An alanine in a helix sits at the heart of this binding site, its tiny side chain flanked by arginines and neighboured by a hydrophobic patch that runs to the edge of a strand. The target is 50S ribosomal protein L30 from Gemmatimonadota, and the binder is a nanobody of 126 residues.

Target sequence: MARNPVVGRQGPGHRAATIPAESEAKTLDVRQTRSSIGHPDTMRRTLRALGIRHHQQTVRVTNTESIRGMLYKVRHLIEVTPA

Starting nanobody: QVQLQESGGGLVMTGGSLRLSCAVSGRTSDINIIAWFRQAPGKEREFVSGMMWIIDFTYSADSVKDRFTISRDKTKNTVYLQMNSLKPEDTAVYYCAALRFGGTLSFPEEEIYSYWGQGTQVTVSS

The structures, like the effect of every mutation, are inferred from computer prediction rather than measured. Numbering runs sequentially along each chain, not by an antibody scheme.

That alanine is the target's A49, and the nanobody initially surrounds it with N32 from CDR1, M52, I54 and I55 from CDR2, and F101 from CDR3. CDR3 also runs along the target's strand from R60 to T62, and both CDR2 and CDR3 reach the helix carrying S66, I67 and M70. Mutations are always in the nanobody, and each candidate is compared with the working design, the best so far, which begins as the starting sequence.

What happens when I55L in CDR2 is combined with T104F in CDR3?

Result: The modelled interaction gets weaker. I55 originally rests on the target's R45 and A49, and T104 on its R60 and V61. Leucine moves a branch point and phenylalanine adds a large ring, so either could spoil the fit, but the candidate has no reliable pose to tell us which.

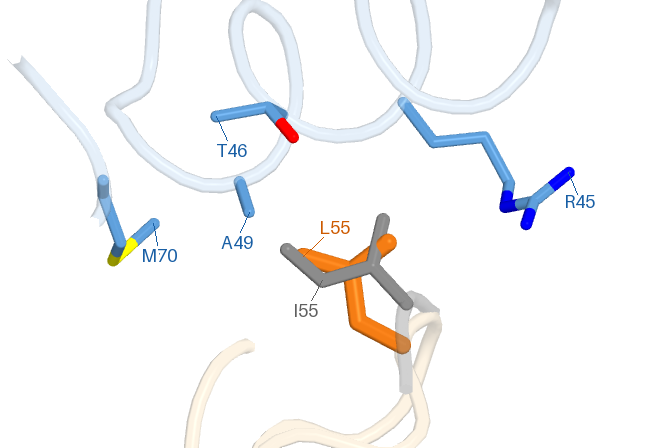
I55L beside the target's R45, T46, A49 and M70, with the old side chain gray, the new one orange and target residues blue. Dashes in these pictures mark polar contacts in a single prediction; the text goes by what most predictions agree on, which may be fewer bonds.

How does S106R, in CDR3, fare on its own?

Result: Predicted affinity falls. The small serine both touches and hydrogen-bonds to the target's T62. Arginine is probably too long to reproduce that close contact, although its placement is uncertain.

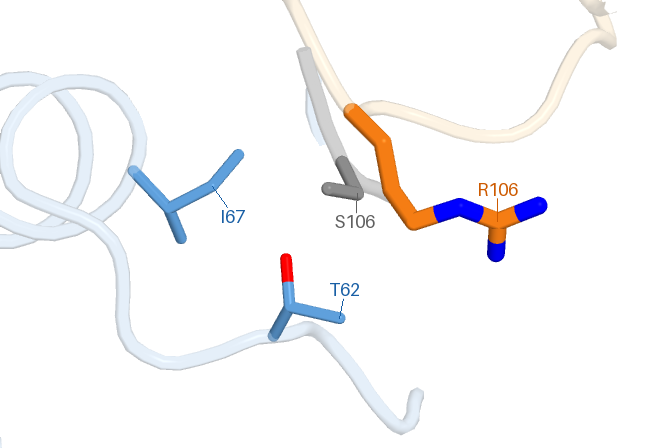
S106R with the target's T62 and I67.

What if two aromatic rings give way to small polar side chains, through F57S and F107T?

Result: The pair is predicted to be strongly deleterious. F57 lies against the target's S66 and M70, and F107 against S66 and I67. No dependable pose emerges, but stripping so much hydrophobic cover from one helix is a plausible cause. We cannot divide the loss between the two mutations.

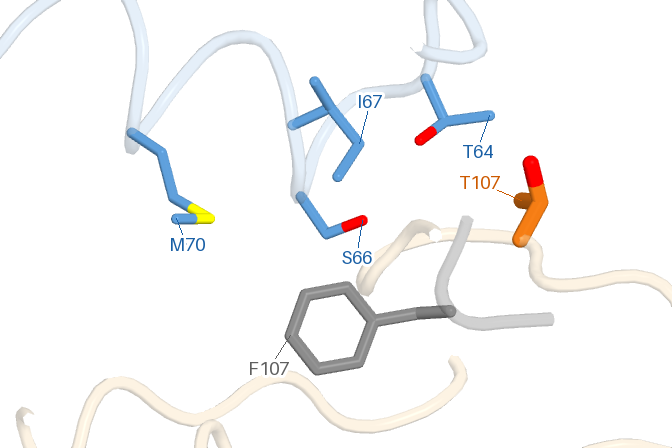
F107T, with the variant laid onto the earlier design's pose, near the target's T64, S66, I67 and M70.

What do the acidic CDR2 mutations I54D and D56E do together?

Result: They weaken the modelled interaction. I54 packs against the target's R48 and A49, while D56 has no consistent partner. An acid near an arginine may sound attractive, but aspartate gives up the nonpolar surface that covers the alanine. That remains an inference, with two mutations present and the pose unresolved.

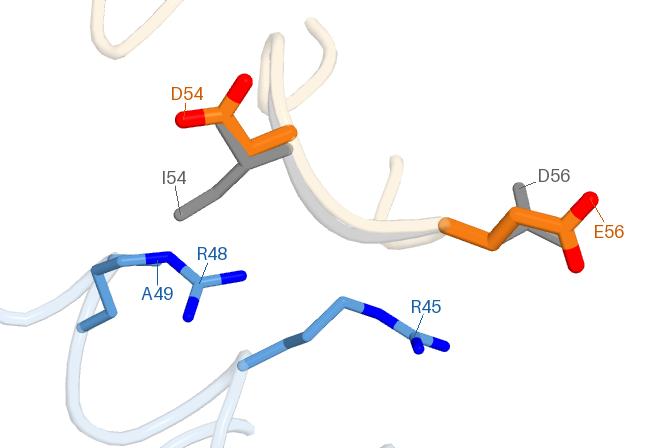
I54D and D56E alongside the target's R45, R48 and A49.

And if that isoleucine's side chain is simply removed, with I54G?

Result: This is predicted to be deleterious. Glycine has no side chain to lay against the target's R48 and A49, and it makes the loop more flexible. The new arrangement is unclear, but both replacements at position 54 are consistent with a need for hydrophobic bulk.

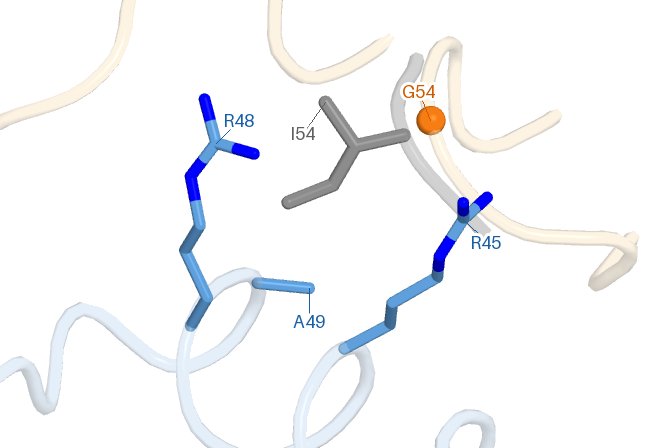
I54G near the target's R45, R48 and A49.

What does I55R do one position along?

Result: Predicted affinity drops sharply. A compact hydrophobic group on the target's R45 and A49 becomes a long, positively charged one. Repulsion from R45, which already has the nanobody's K74 nearby, could compound the lost packing, though no trustworthy pose confirms it.

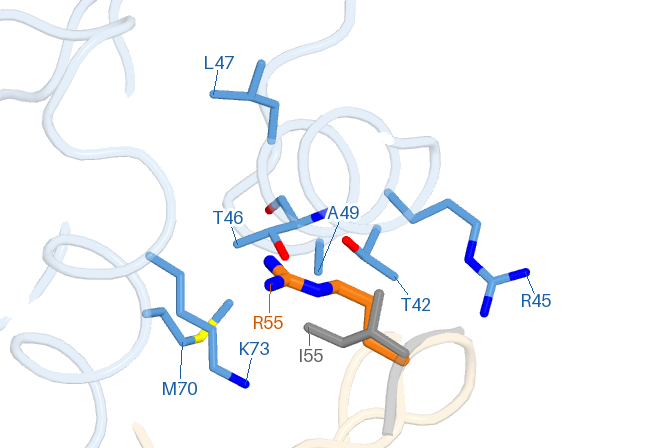
I55R, superimposed on the earlier design's pose, among target residues including R45, T46, A49, M70 and K73.

How does the nanobody respond to I55V together with S106I?

Result: Its modelled interaction with the target weakens. Valine offers the target's R45 and A49 one carbon fewer, and isoleucine at 106 lacks a hydroxyl to bond with T62. Either might matter, and the candidate cannot be placed with confidence.

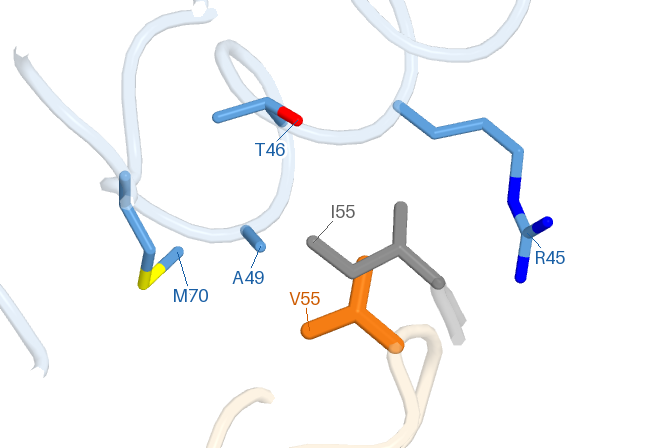
I55V next to the target's R45, T46, A49 and M70.

What about L105M and E109G, both in CDR3?

Result: Together they lower predicted affinity. L105 nestles among the target's L50, V61, I67 and M70 while its backbone hydrogen-bonds to R60 and T62, whereas E109 only grazes T62. The leucine is therefore the likelier source of the loss, since flexible methionine may fill that space less snugly. Glycine could also loosen the loop, and the uncertain pose leaves both explanations open.

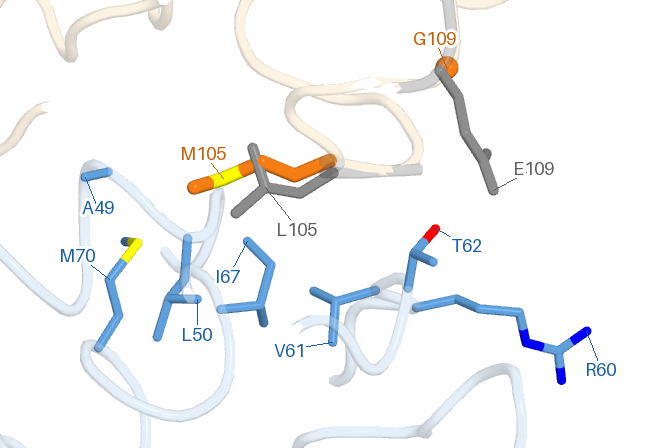
L105M and E109G with target residues including L50, R60, V61, T62, I67 and M70.

Where do M52F in CDR2 and S106N in CDR3 take us?

Result: The combination is predicted to be deleterious. M52 touches the target's A49 and M70, where a rigid ring may be hard to accommodate. Asparagine can form hydrogen bonds, but perhaps not with the geometry serine offers T62. Without a settled pose, neither idea can be checked.

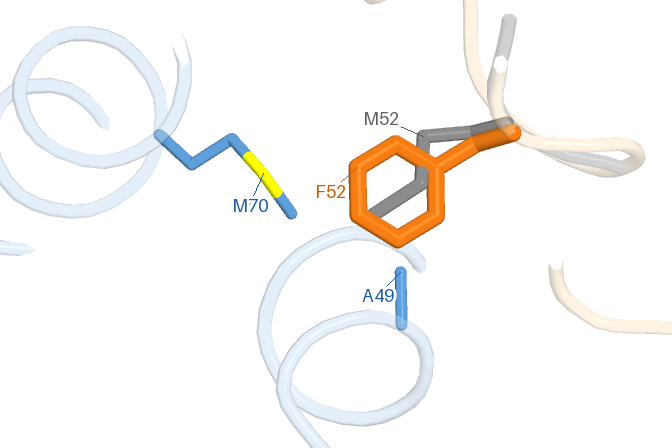
M52F beside the target's A49 and M70.

What comes of adding two hydroxyl groups to CDR3, with G103S and F107Y?

Result: The modelled interaction gets weaker, and the starting sequence remains the working design. G103 just brushes the target's R60, and F107 leans on S66 and I67. Serine might restrict the loop, or tyrosine might push a polar group into nonpolar surroundings, but the binding geometry is too doubtful to say.

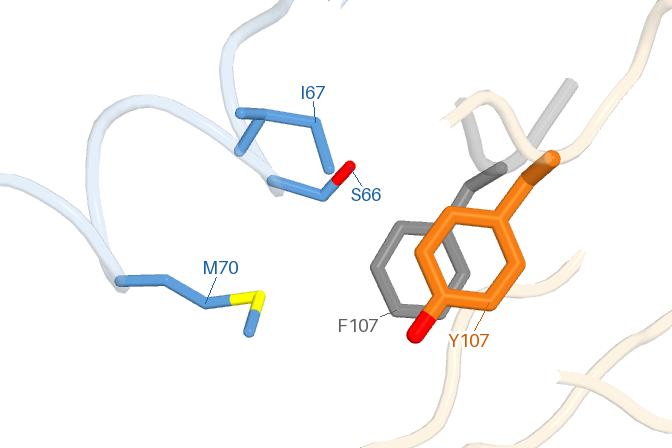
F107Y near the target's S66, I67 and M70.

What follows from I34V in CDR1 with Y59D in CDR2?

Result: Predicted affinity rises, and both mutations enter the working design. Y59 only packed against the target's S66, whereas D59 keeps that contact and adds a hydrogen bond, a natural pairing of carboxylate and hydroxyl. Meanwhile F107 loses its contact with S66. Position 34 makes no lasting target contact in either form, so the new bond is a tempting explanation, but an indirect effect of valine cannot be excluded.

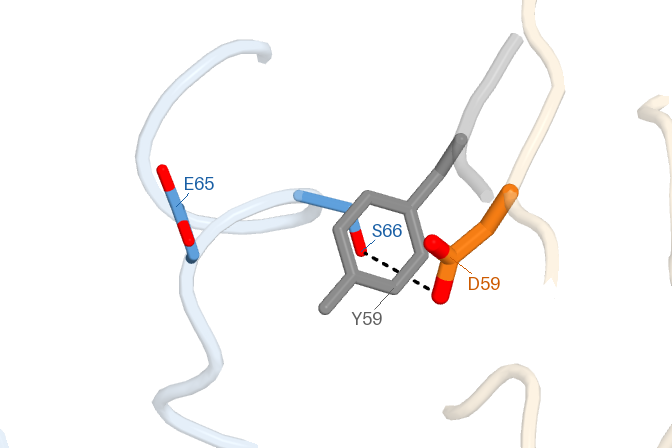
Y59D with the target's E65 and S66.

How does an acid behave in CDR3, as T104E?

Result: The modelled interaction becomes much weaker. Threonine's packing on the target's R60 and V61 disappears, and glutamate hydrogen-bonds to T62 instead, with no salt bridge to R60. F107 regains its contact with S66, yet these gains apparently cannot replace a close fit along the strand.

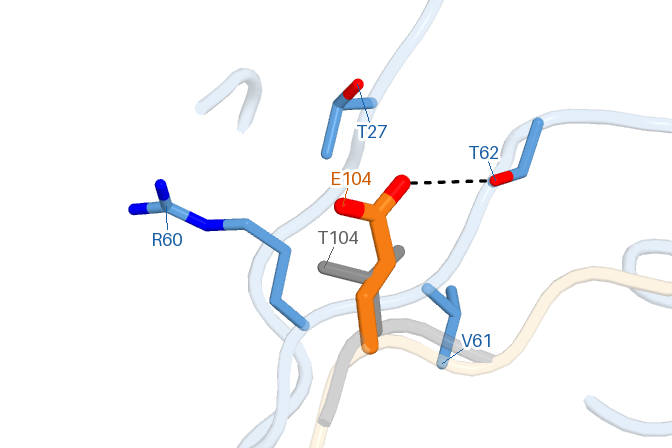
T104E near the target's T27, R60, V61 and T62.

What happens when F57I exchanges a ring for a branched chain?

Result: The mutation is predicted to be beneficial and is carried forward. F57 touched the target's S66 and M70, while I57 touches only M70. The nanobody's T58 gains a backbone hydrogen bond to S66, although F107 slips off I67. Isoleucine may make room for that bond while preserving hydrophobic cover that the earlier serine could not supply.

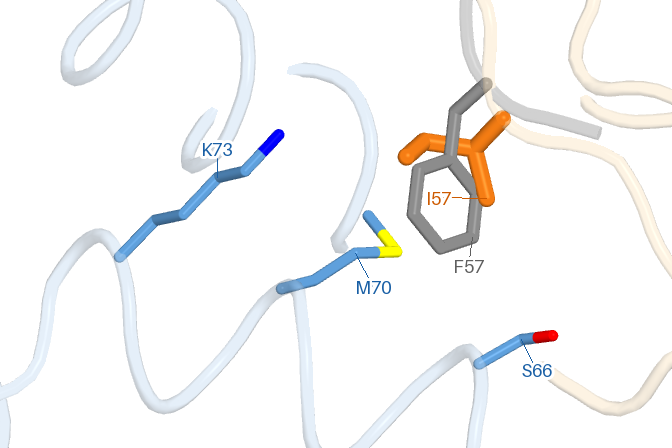
F57I beside the target's S66, M70 and K73.

How do L99K and F101Y act together in CDR3?

Result: The modelled interaction gets stronger, so the working design takes both. By this stage F101 only skims the target's R48, A49, G51 and R53, but Y101 settles against A49 and G51, whose small size lets a ring approach closely. F107 also returns to I67. Neither L99 nor K99 holds a target contact, which points toward the tyrosine without isolating its effect.

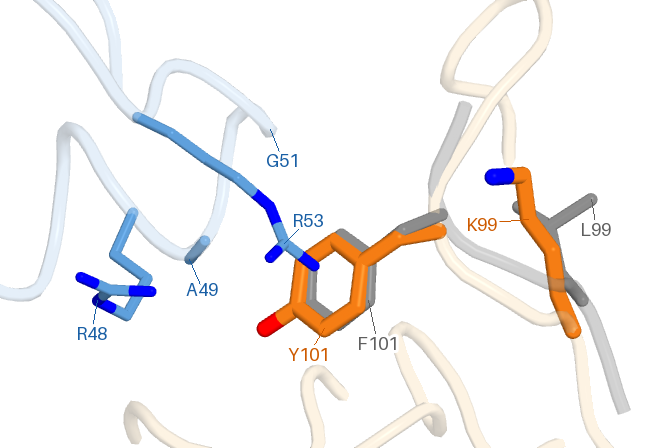
F101Y and L99K with the target's R48, A49, G51 and R53.

What does F107L do by itself?

Result: Predicted affinity falls. Leucine packs on the target's I67 just as phenylalanine does, so the contacts do not explain the loss. The ring may fill the space better or help support CDR3.

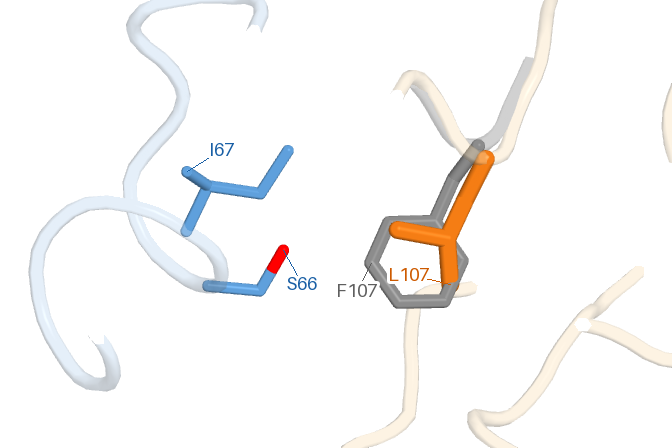
F107L near the target's S66 and I67.

And what if F107L is accompanied by T104M?

Result: This pair is predicted to be deleterious, leaving the working design unchanged. M104 keeps threonine's contacts with the target's R60 and V61 and extends to T62, and L107 still meets I67, but Y101 loses its packing on A49. Because F107L is unfavorable alone, we cannot pin the loss on methionine.

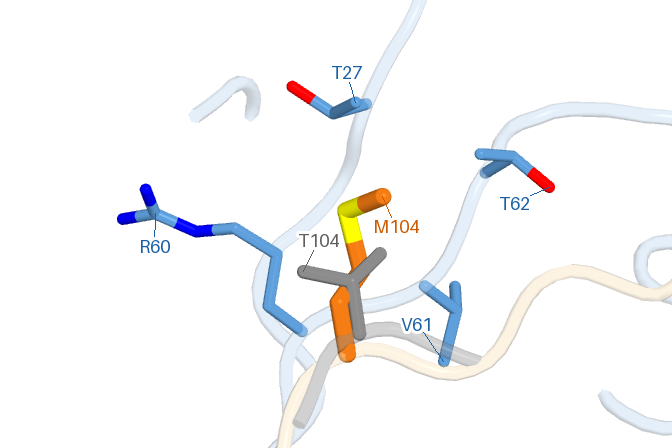
T104M alongside the target's T27, R60, V61 and T62.

The best design overall carries I34V, F57I, Y59D, L99K and F101Y. Its interface is confidently modelled, and its predicted affinity is far higher than that of the start.

Final nanobody: QVQLQESGGGLVMTGGSLRLSCAVSGRTSDINIVAWFRQAPGKEREFVSGMMWIIDITDSADSVKDRFTISRDKTKNTVYLQMNSLKPEDTAVYYCAAKRYGGTLSFPEEEIYSYWGQGTQVTVSS

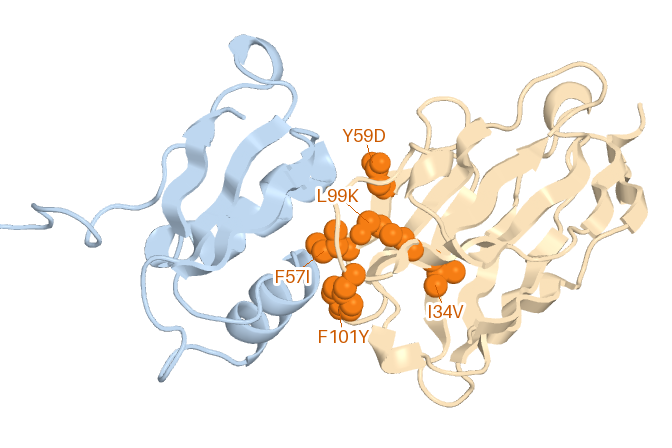
The final complex, with the target pale blue, the nanobody pale orange and side chains that differ from the start as orange spheres.

So what does this target want from a binder? Around its A49, the predictions favor hydrophobic cover from isoleucines at nanobody positions 54 and 55 and a tyrosine at 101, with N32 hydrogen-bonding to the alanine's backbone. At its M70, they favor nonpolar contact from M52, I55 and I57. An aspartate at 59 appears to suit the target's S66, though its hydrogen bond does not persist in the final model, and both D59 and Y101 arrived with a companion mutation.

Along the target's strand, the favored CDR3 keeps a compact threonine at 104, a leucine at 105 that packs on L50, V61 and I67 while bonding through its backbone, and a serine at 106 for T62. Phenylalanine at 107 is preferred against I67.

The predictions argue most strongly against arginine at 55, glutamate at 104 and small polar residues at 57 and 107 together. They also disfavor glycine at 54, arginine at 106 and leucine at 107. Despite the target's arginines, the candidates with an acid at 54 or 104 are both predicted to bind more weakly, which suggests preserving close packing before pursuing opposite charges.